The target is a response regulator receiver domain-containing protein from Haloferacaceae.

Target sequence: MAEDPPTVLVVEDEEAVVEAYAMWLSDVADVRTATGGREALQLVDGDVDAVLLDRRMPDLSGDETLAEIRERGFDCRVAMVTAVDPAVDVDGVNASFDTYLTKPVTKEEIVDAVGELLERPIRDGADGG

Starting nanobody, numbered sequentially along the chain: QVQLQESGGGLVQPGGSLRLSCAASGRTPSKYAASWFRQAPGKEREFVAVASSSGGSTFYADSVQGRFTVSRDDAKNTVYLQMNSLKPEDTAVYYCAILQRDPSYIAKFYWGQGTQVTVSA

A model of the two together, with the target as the first chain:
Amino acid sequence: MAEDPPTVLVVEDEEAVVEAYAMWLSDVADVRTATGGREALQLVDGDVDAVLLDRRMPDLSGDETLAEIRERGFDCRVAMVTAVDPAVDVDGVNASFDTYLTKPVTKEEIVDAVGELLERPIRDGADGG
Amino acid sequence: QVQLQESGGGLVQPGGSLRLSCAASGRTPSKYAASWFRQAPGKEREFVAVASSSGGSTFYADSVQGRFTVSRDDAKNTVYLQMNSLKPEDTAVYYCAILQRDPSYIAKFYWGQGTQVTVSA
């Protein structure tokens, strides 16, 4: 039948940035937003298809957040969004992010990354009629 | 429902300045992020700036960083975009948008109708 839009969790400690990312995805996804790793862990569940996860966050880092997501048994696709080279120190956490984006990012890069993470067009017409 | 109306667009010479306003009316959310987007002829709509829902931070596209300033007056439910050092490539229809994050953290989005900015010698 019709496909529902994907659910994307955006995690970024700077409120304006997380809100910008959410606005960029507004046409293509149901968006959840978190401004930290601990808040992200409150919002991740089996309905989340993809996570855009900032690496450097003050309370719980992106790496620590990803490790906890995987420990809880969630298989959602994850893009790490980072100002630094992701090859640096991806240790101990079962380096299971699926891709990365280097800041600064554009709307087009964010939308394209979600589509690639999910291996599908994210502008699906949900109900063909 | 909330309605957004932009104003302040017009024709300006390169290097000039304009200040856009976006008035929110109707059932305006008490807490919202305020953003500006723009669309030039034949191009996709692109992000310009956002002022966070708490009012504590802003974020800008690289192309306008240092030249544009987003601000808001919550008492008037009005969002502003100060555009300085304007260039021909800033020519576009500018749209105001707001994002409401409800208690379930699911985002809701509302868009204005747009105002034309033309930068031409």
């Amino acid at each position: 039948m019709a496909e529902d839009p994907p659910t994307v969790l955006v995690v970024e400690d700077e409120e304006a940035v997380v809100e910008a990312y959410a606005m960029w995805l507004s046409d293509v996804a149901d968006v959840r937003t978190a401004t930290g790793g601990r808040e992200a862990l409150q919002l991740v569940d089996g309905d989340v298809d993809a996570v855009l996860l900032d690496r450097r966050m003050p309370d719980l880092s992106g790496d620590e957040t990803l490790a906890e997501i995987r420990e809880r048994g969630f298989d959602c696709r994850v893009a790490m969004v980072t100002a630094v080279d992701p090859a640096v120190d991806v240790d101990g956490v079962n380096a299971s992010f699926d891709t990365y984006l280097t800041k600064p990012v554009t709307k087009e890069e964010i939308v394209d990354a979600v589509g690639e993470l999910l291996e599908r067009p994210i502008r699906d017409g949900a109900d063909g009629g | 429902q909330v309605q957004l109306q932009e104003s302040g667009g017009g024709l300006v010479q390169p290097g000039g300045s304009l200040r856009l306003s976006c008035a929110a009316s109707g059932r305006t959310p008490s807490k919202y992020a305020a953003s500006w987007f723009r669309q030039a002829p034949g191009k996709e709509r692109e992000f310009v700036a956002v002022a966070s829902s708490s009012g504590g931070s802003t974020f800008y596209a690289d192309s306008v960083q240092g030249r544009f300033t987003v601000s808001r007056d919550d008492a008037k439910n009005t969002v502003y975009l100060q555009m300085n050092s304007l260039k021909p490539e800033d020519t576009a229809v500018y749209y105001c948008a707001i994002l409401q994050r409800d208690p379930s953290y699911i985002a809701k989005f509302y868009w204005g109708q747009g105002t034309q900015v033309t930068v031409s010698a």

However plausible they look, the structures and binding effects described here are predictions, not measurements.

Round 1 makes S52N and S54P in the binder's CDR2, and predicted binding is greatly reduced. Originally, S52 rests against target E15 and A16, while S54 hydrogen-bonds to E15 through both backbone and side chain. The model cannot place the variant reliably. Proline has neither a backbone NH nor a hydroxyl, which could explain the loss, though either mutation may be responsible.

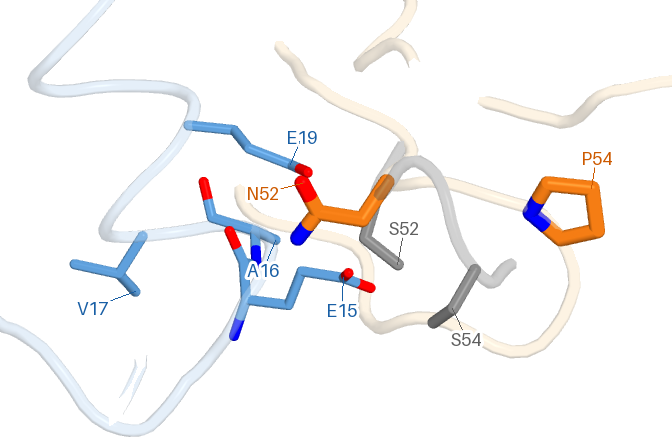
S52N and S54P overlaid on the earlier pose, with old side chains gray, new ones orange, and target E15, A16, V17 and E19 blue. The close-ups each come from a single predicted structure, whose polar contacts are dashed; the text follows the consensus of the predictions, so the two can differ.

Round 2 tries Y105Q and I106T in CDR3, and the pair is predicted to bind better. Y105 lay against target E39 and L43, whereas Q105 only grazes R32. Next door, I106's faint contact with target V31 gives way to T106 packing against D30. Smaller, polar residues may suit this charged stretch, although their effects cannot be separated. Both mutations enter the working design.

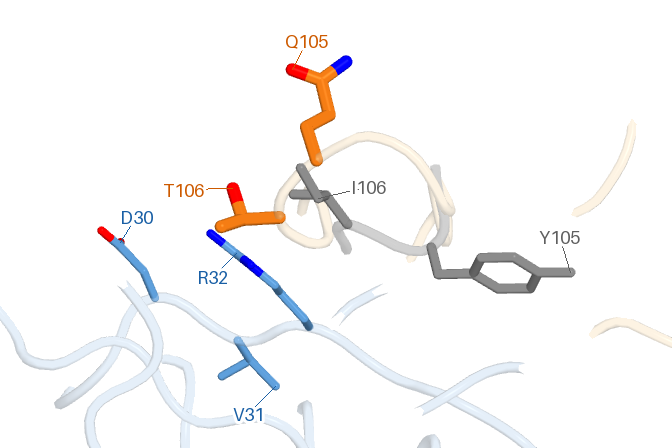
Y105Q and I106T beside target D30, V31 and R32, with the old binder overlaid on the new pose.

Round 3 tests S52I alone. The predicted effect is strongly negative. Serine fits against target E15 and A16, but isoleucine yields no dependable pose. A branched, hydrophobic side chain is probably too bulky so close to the target helix.

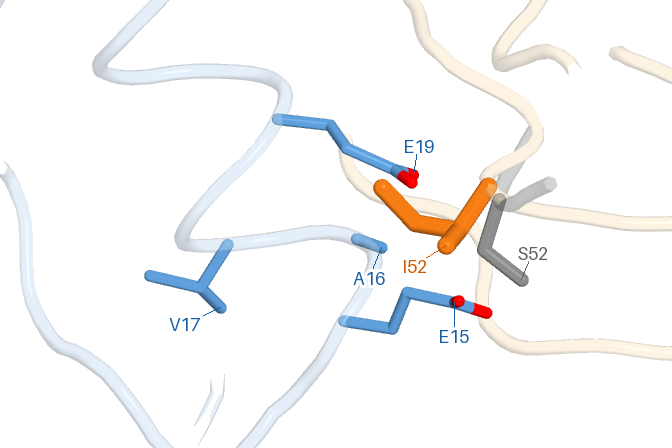
S52I overlaid on the earlier pose, near target E15, A16, V17 and E19.

Round 4 brings S35K to CDR1, leaving the nanobody far less likely to bind, by the model. S35 sits against target M23, and the variant has no convincing placement. Lysine would plausibly crowd that methionine and bury a charge beside it.

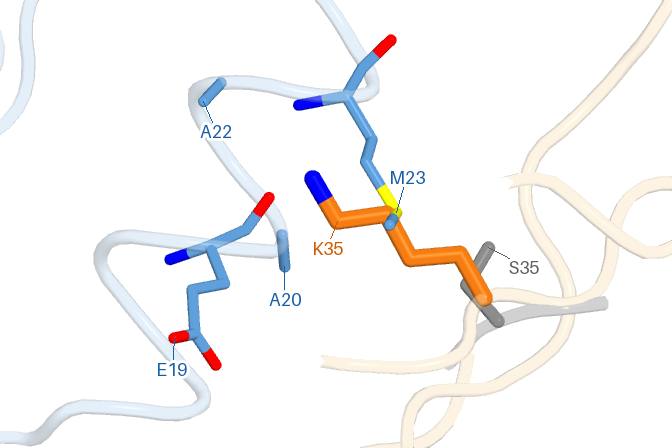
S35K overlaid on the earlier pose, near target E19, A20, A22 and M23.

Round 5 combines S52D with L99I in CDR3 and is predicted to bind much worse. Beforehand, S52 contacts target E15 and A16, and L99 contacts E19 and M23. Afterwards, the pose is uncertain. Aspartate may be both too large and repelled by E15, but the reshaped side chain at 99 could also contribute.

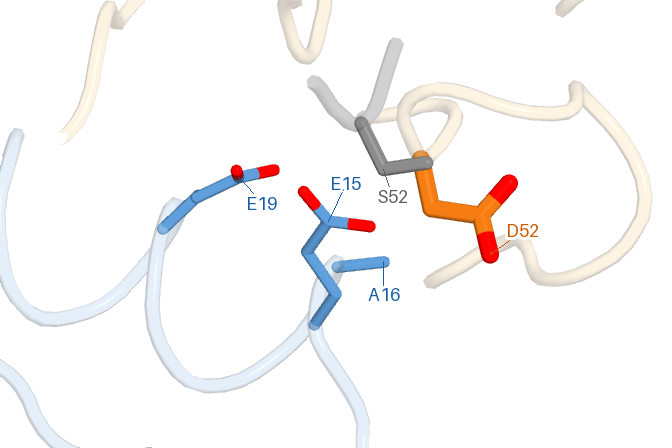
S52D with target E15, A16 and E19.

Round 6 introduces S54R, which is predicted to impair binding. Arginine lies along target E15 and forms a salt bridge with it, replacing serine's backbone and side-chain hydrogen bonds. A complementary charge apparently does not make up for that close-fitting pair.

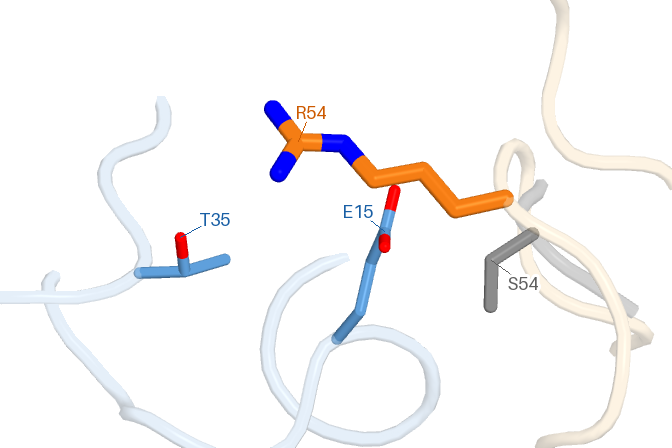
S54R with target E15 and T35.

Round 7 puts S54W at the same position, and predicted binding falls sharply. Tryptophan only brushes target E15, losing the hydrogen bonds without offering a salt bridge in return. This too suggests that serine's small size and bonding geometry matter here.

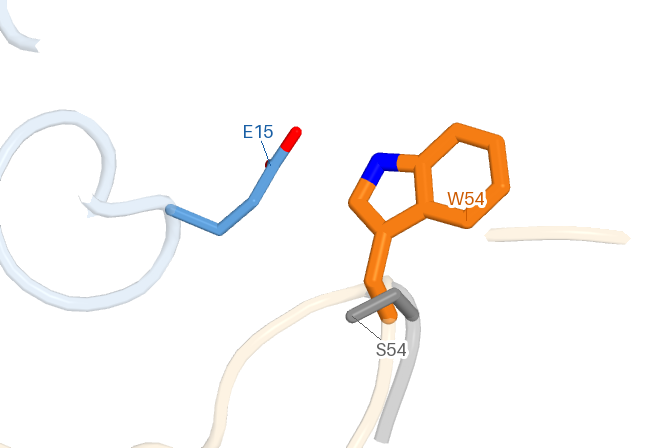
S54W with target E15.

Round 8 pairs S53R with S54G, and the predicted effect is negative. S53 had hydrogen-bonded to target E15 and E19. R53 hardly reaches E15, and G54 keeps no consistent contact in place of S54's bonds. The loop seems to lose its hold on both glutamates, so the working design keeps its serines.

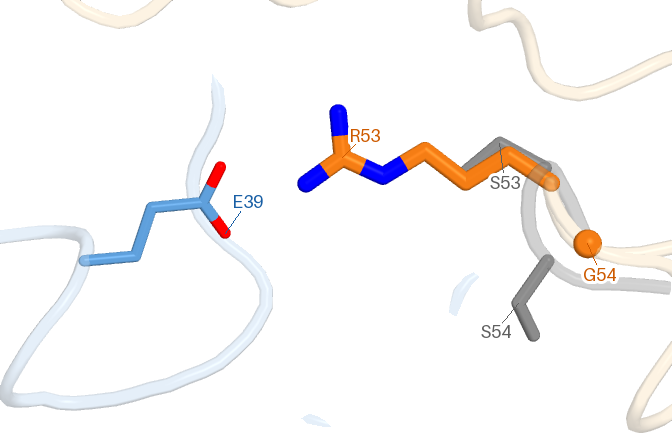
S53R and S54G with target E39, the old binder overlaid on the new pose.

Round 9 makes F109T in CDR3, and predicted binding is improved. Phenylalanine lay across target A22, M23 and S26, while threonine hydrogen-bonds to S26. Elsewhere, binder F37 gains contact with target W24 and binder L99 with A22, and binder R101 trades a salt bridge with E39 for one with E19. The smaller residue may let its neighbours settle against the helix. F109T joins the working design.

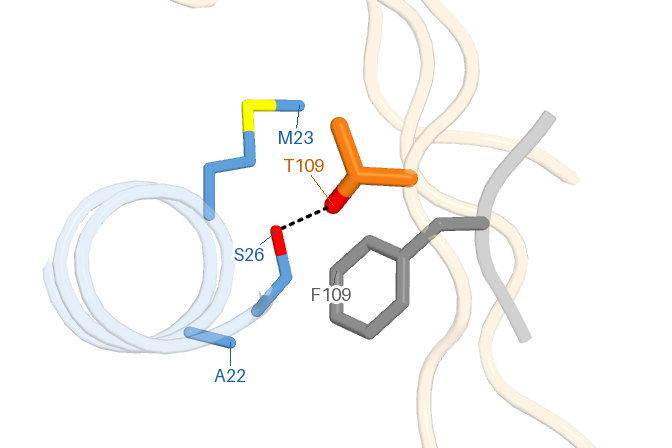
F109T with target A22, M23 and S26.

Round 10 changes CDR3 with L99E and R101D. By the model, this variant is much less likely to bind. L99 had packed against target E19, A22 and M23, while R101 formed salt bridges with E15 and E19 and a hydrogen bond with T33. No reliable pose remains, probably because the new negative charges face an already acidic surface.

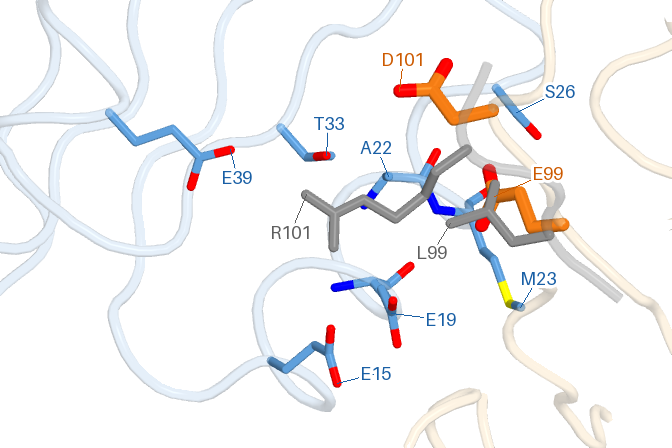
L99E and R101D overlaid on the earlier pose, near target E15, E19, A22, M23, S26, T33 and E39.

Round 11 tries R101K and Q105Y, leaving predicted binding essentially unchanged. Lysine forms a salt bridge with target E39 in place of arginine's links to E15, E19 and T33. Tyrosine leans on target R32, where glutamine only skimmed V31. Gains and losses may cancel, and neither mutation is kept.

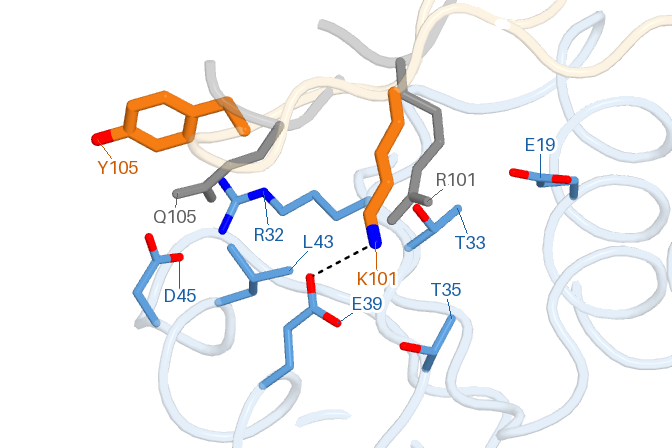
R101K and Q105Y with target E19, R32, T33, T35, E39, L43 and D45.

Round 12 combines F59D in CDR2 with I98E in CDR3, and the result is predicted to bind worse. F59 covered a hydrophobic patch of target A16, V17, A20 and W24, but aspartate makes only glancing contact with A16 and V17. Position 98 loses its light touch on target M23. Binder R101 also lets go of E15 and E19, although binder R45 gains a salt bridge with D27. Uncovering the patch is a likely cause, but this round does not isolate it.

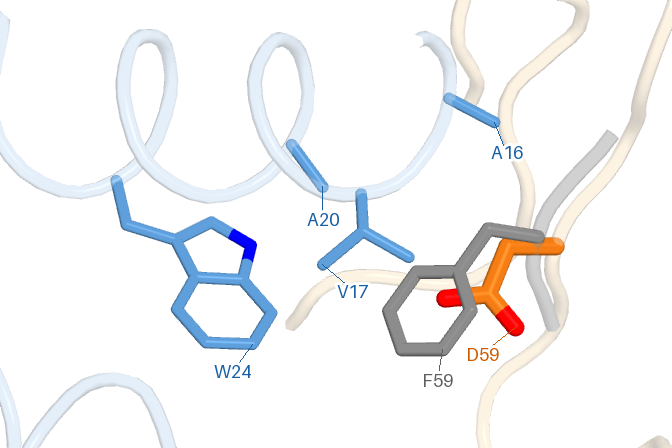
F59D with target A16, V17, A20 and W24.

Round 13 makes A33Q in CDR1 and T109S in CDR3, which are predicted to impair binding severely. Binder A33 had nestled against target E19, and T109 had hydrogen-bonded to S26. The new contacts are too uncertain to read. Since serine retains a hydroxyl, crowding by glutamine is the more natural suspect, though neither mutation is tested alone.

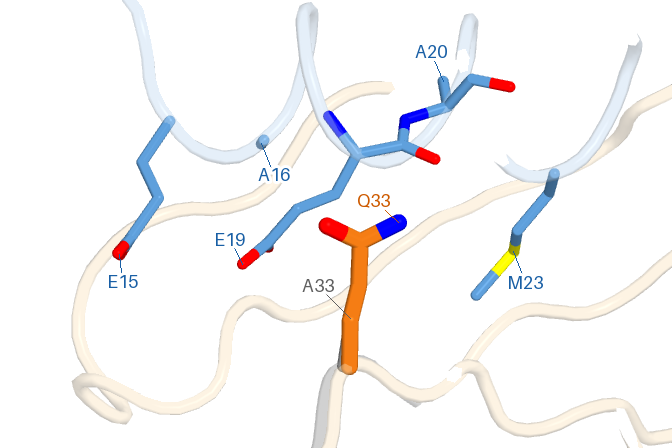
A33Q overlaid on the earlier pose, near target E15, A16, E19, A20 and M23.

Round 14 tests F59W, and the predicted effect is about neutral. Tryptophan keeps phenylalanine's contacts with target V17, A20 and W24 and exchanges A16 for Y21. Either aromatic ring appears to serve this patch, and the working design retains F59.

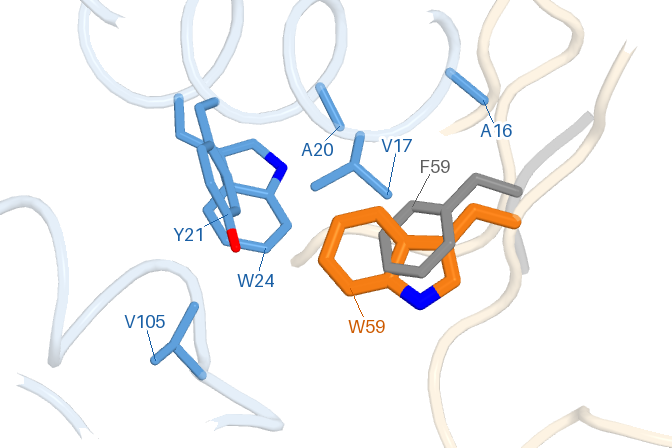
F59W with target A16, V17, A20, Y21, W24 and V105.

Round 15 introduces Q105G in CDR3 and is predicted to improve binding. Glutamine had only a marginal contact with target V31, whereas glycine forms a backbone-to-backbone hydrogen bond with T33. Its flexibility may let the loop lie along the target strand. Binder R45 and R101 gain salt bridges with target D27 and E39, respectively, while R101 loses its bridge to E15 and both R101 and L99 stop packing against E19. Q105G is kept.

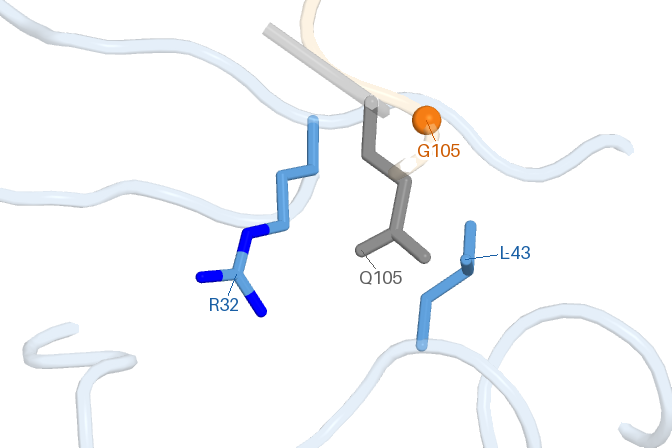
Q105G with target R32 and L43.

The best design overall carries Y105G, I106T and F109T relative to the starting nanobody and is predicted to bind far better, with a confidently modelled interface.

Final sequence: QVQLQESGGGLVQPGGSLRLSCAASGRTPSKYAASWFRQAPGKEREFVAVASSSGGSTFYADSVQGRFTVSRDDAKNTVYLQMNSLKPEDTAVYYCAILQRDPSGTAKTYWGQGTQVTVSA

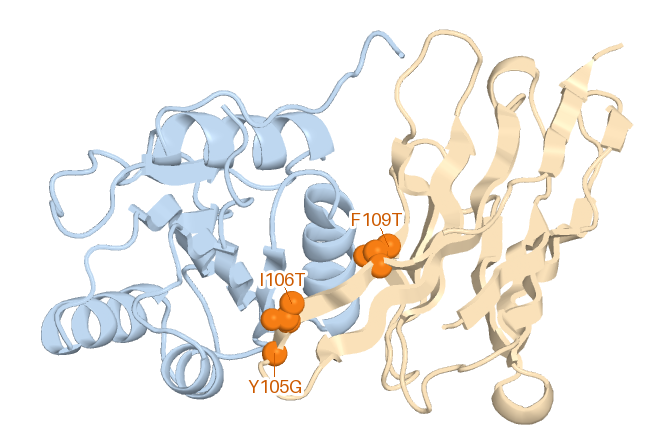
The final complex, with the target pale blue, the binder pale orange and side chains that differ from the start as orange spheres.

For this target, the predictions favor small residues against the acidic end of the helix: serines at binder positions 52 to 54 to hydrogen-bond with target E15 and E19, and alanine at 33. Along the helix's hydrophobic face, they favor an aromatic residue at binder position 59, supported by F37, F47, L99 and a small S35, which together cover target A20, A22, M23 and W24.

In CDR3, they favor threonine at 109 beside target S26 and glycine at 105, which joins A107 in backbone pairing with target T33 and V31. T106 is compatible with this arrangement, and a positive charge at 101 suits the nearby glutamates. They argue against bulk at binder positions 52 and 54 and lysine at 35. Less certainly, because the evidence comes from paired mutations, they also discourage larger residues at 33 and 53 and new acidic side chains facing the helix.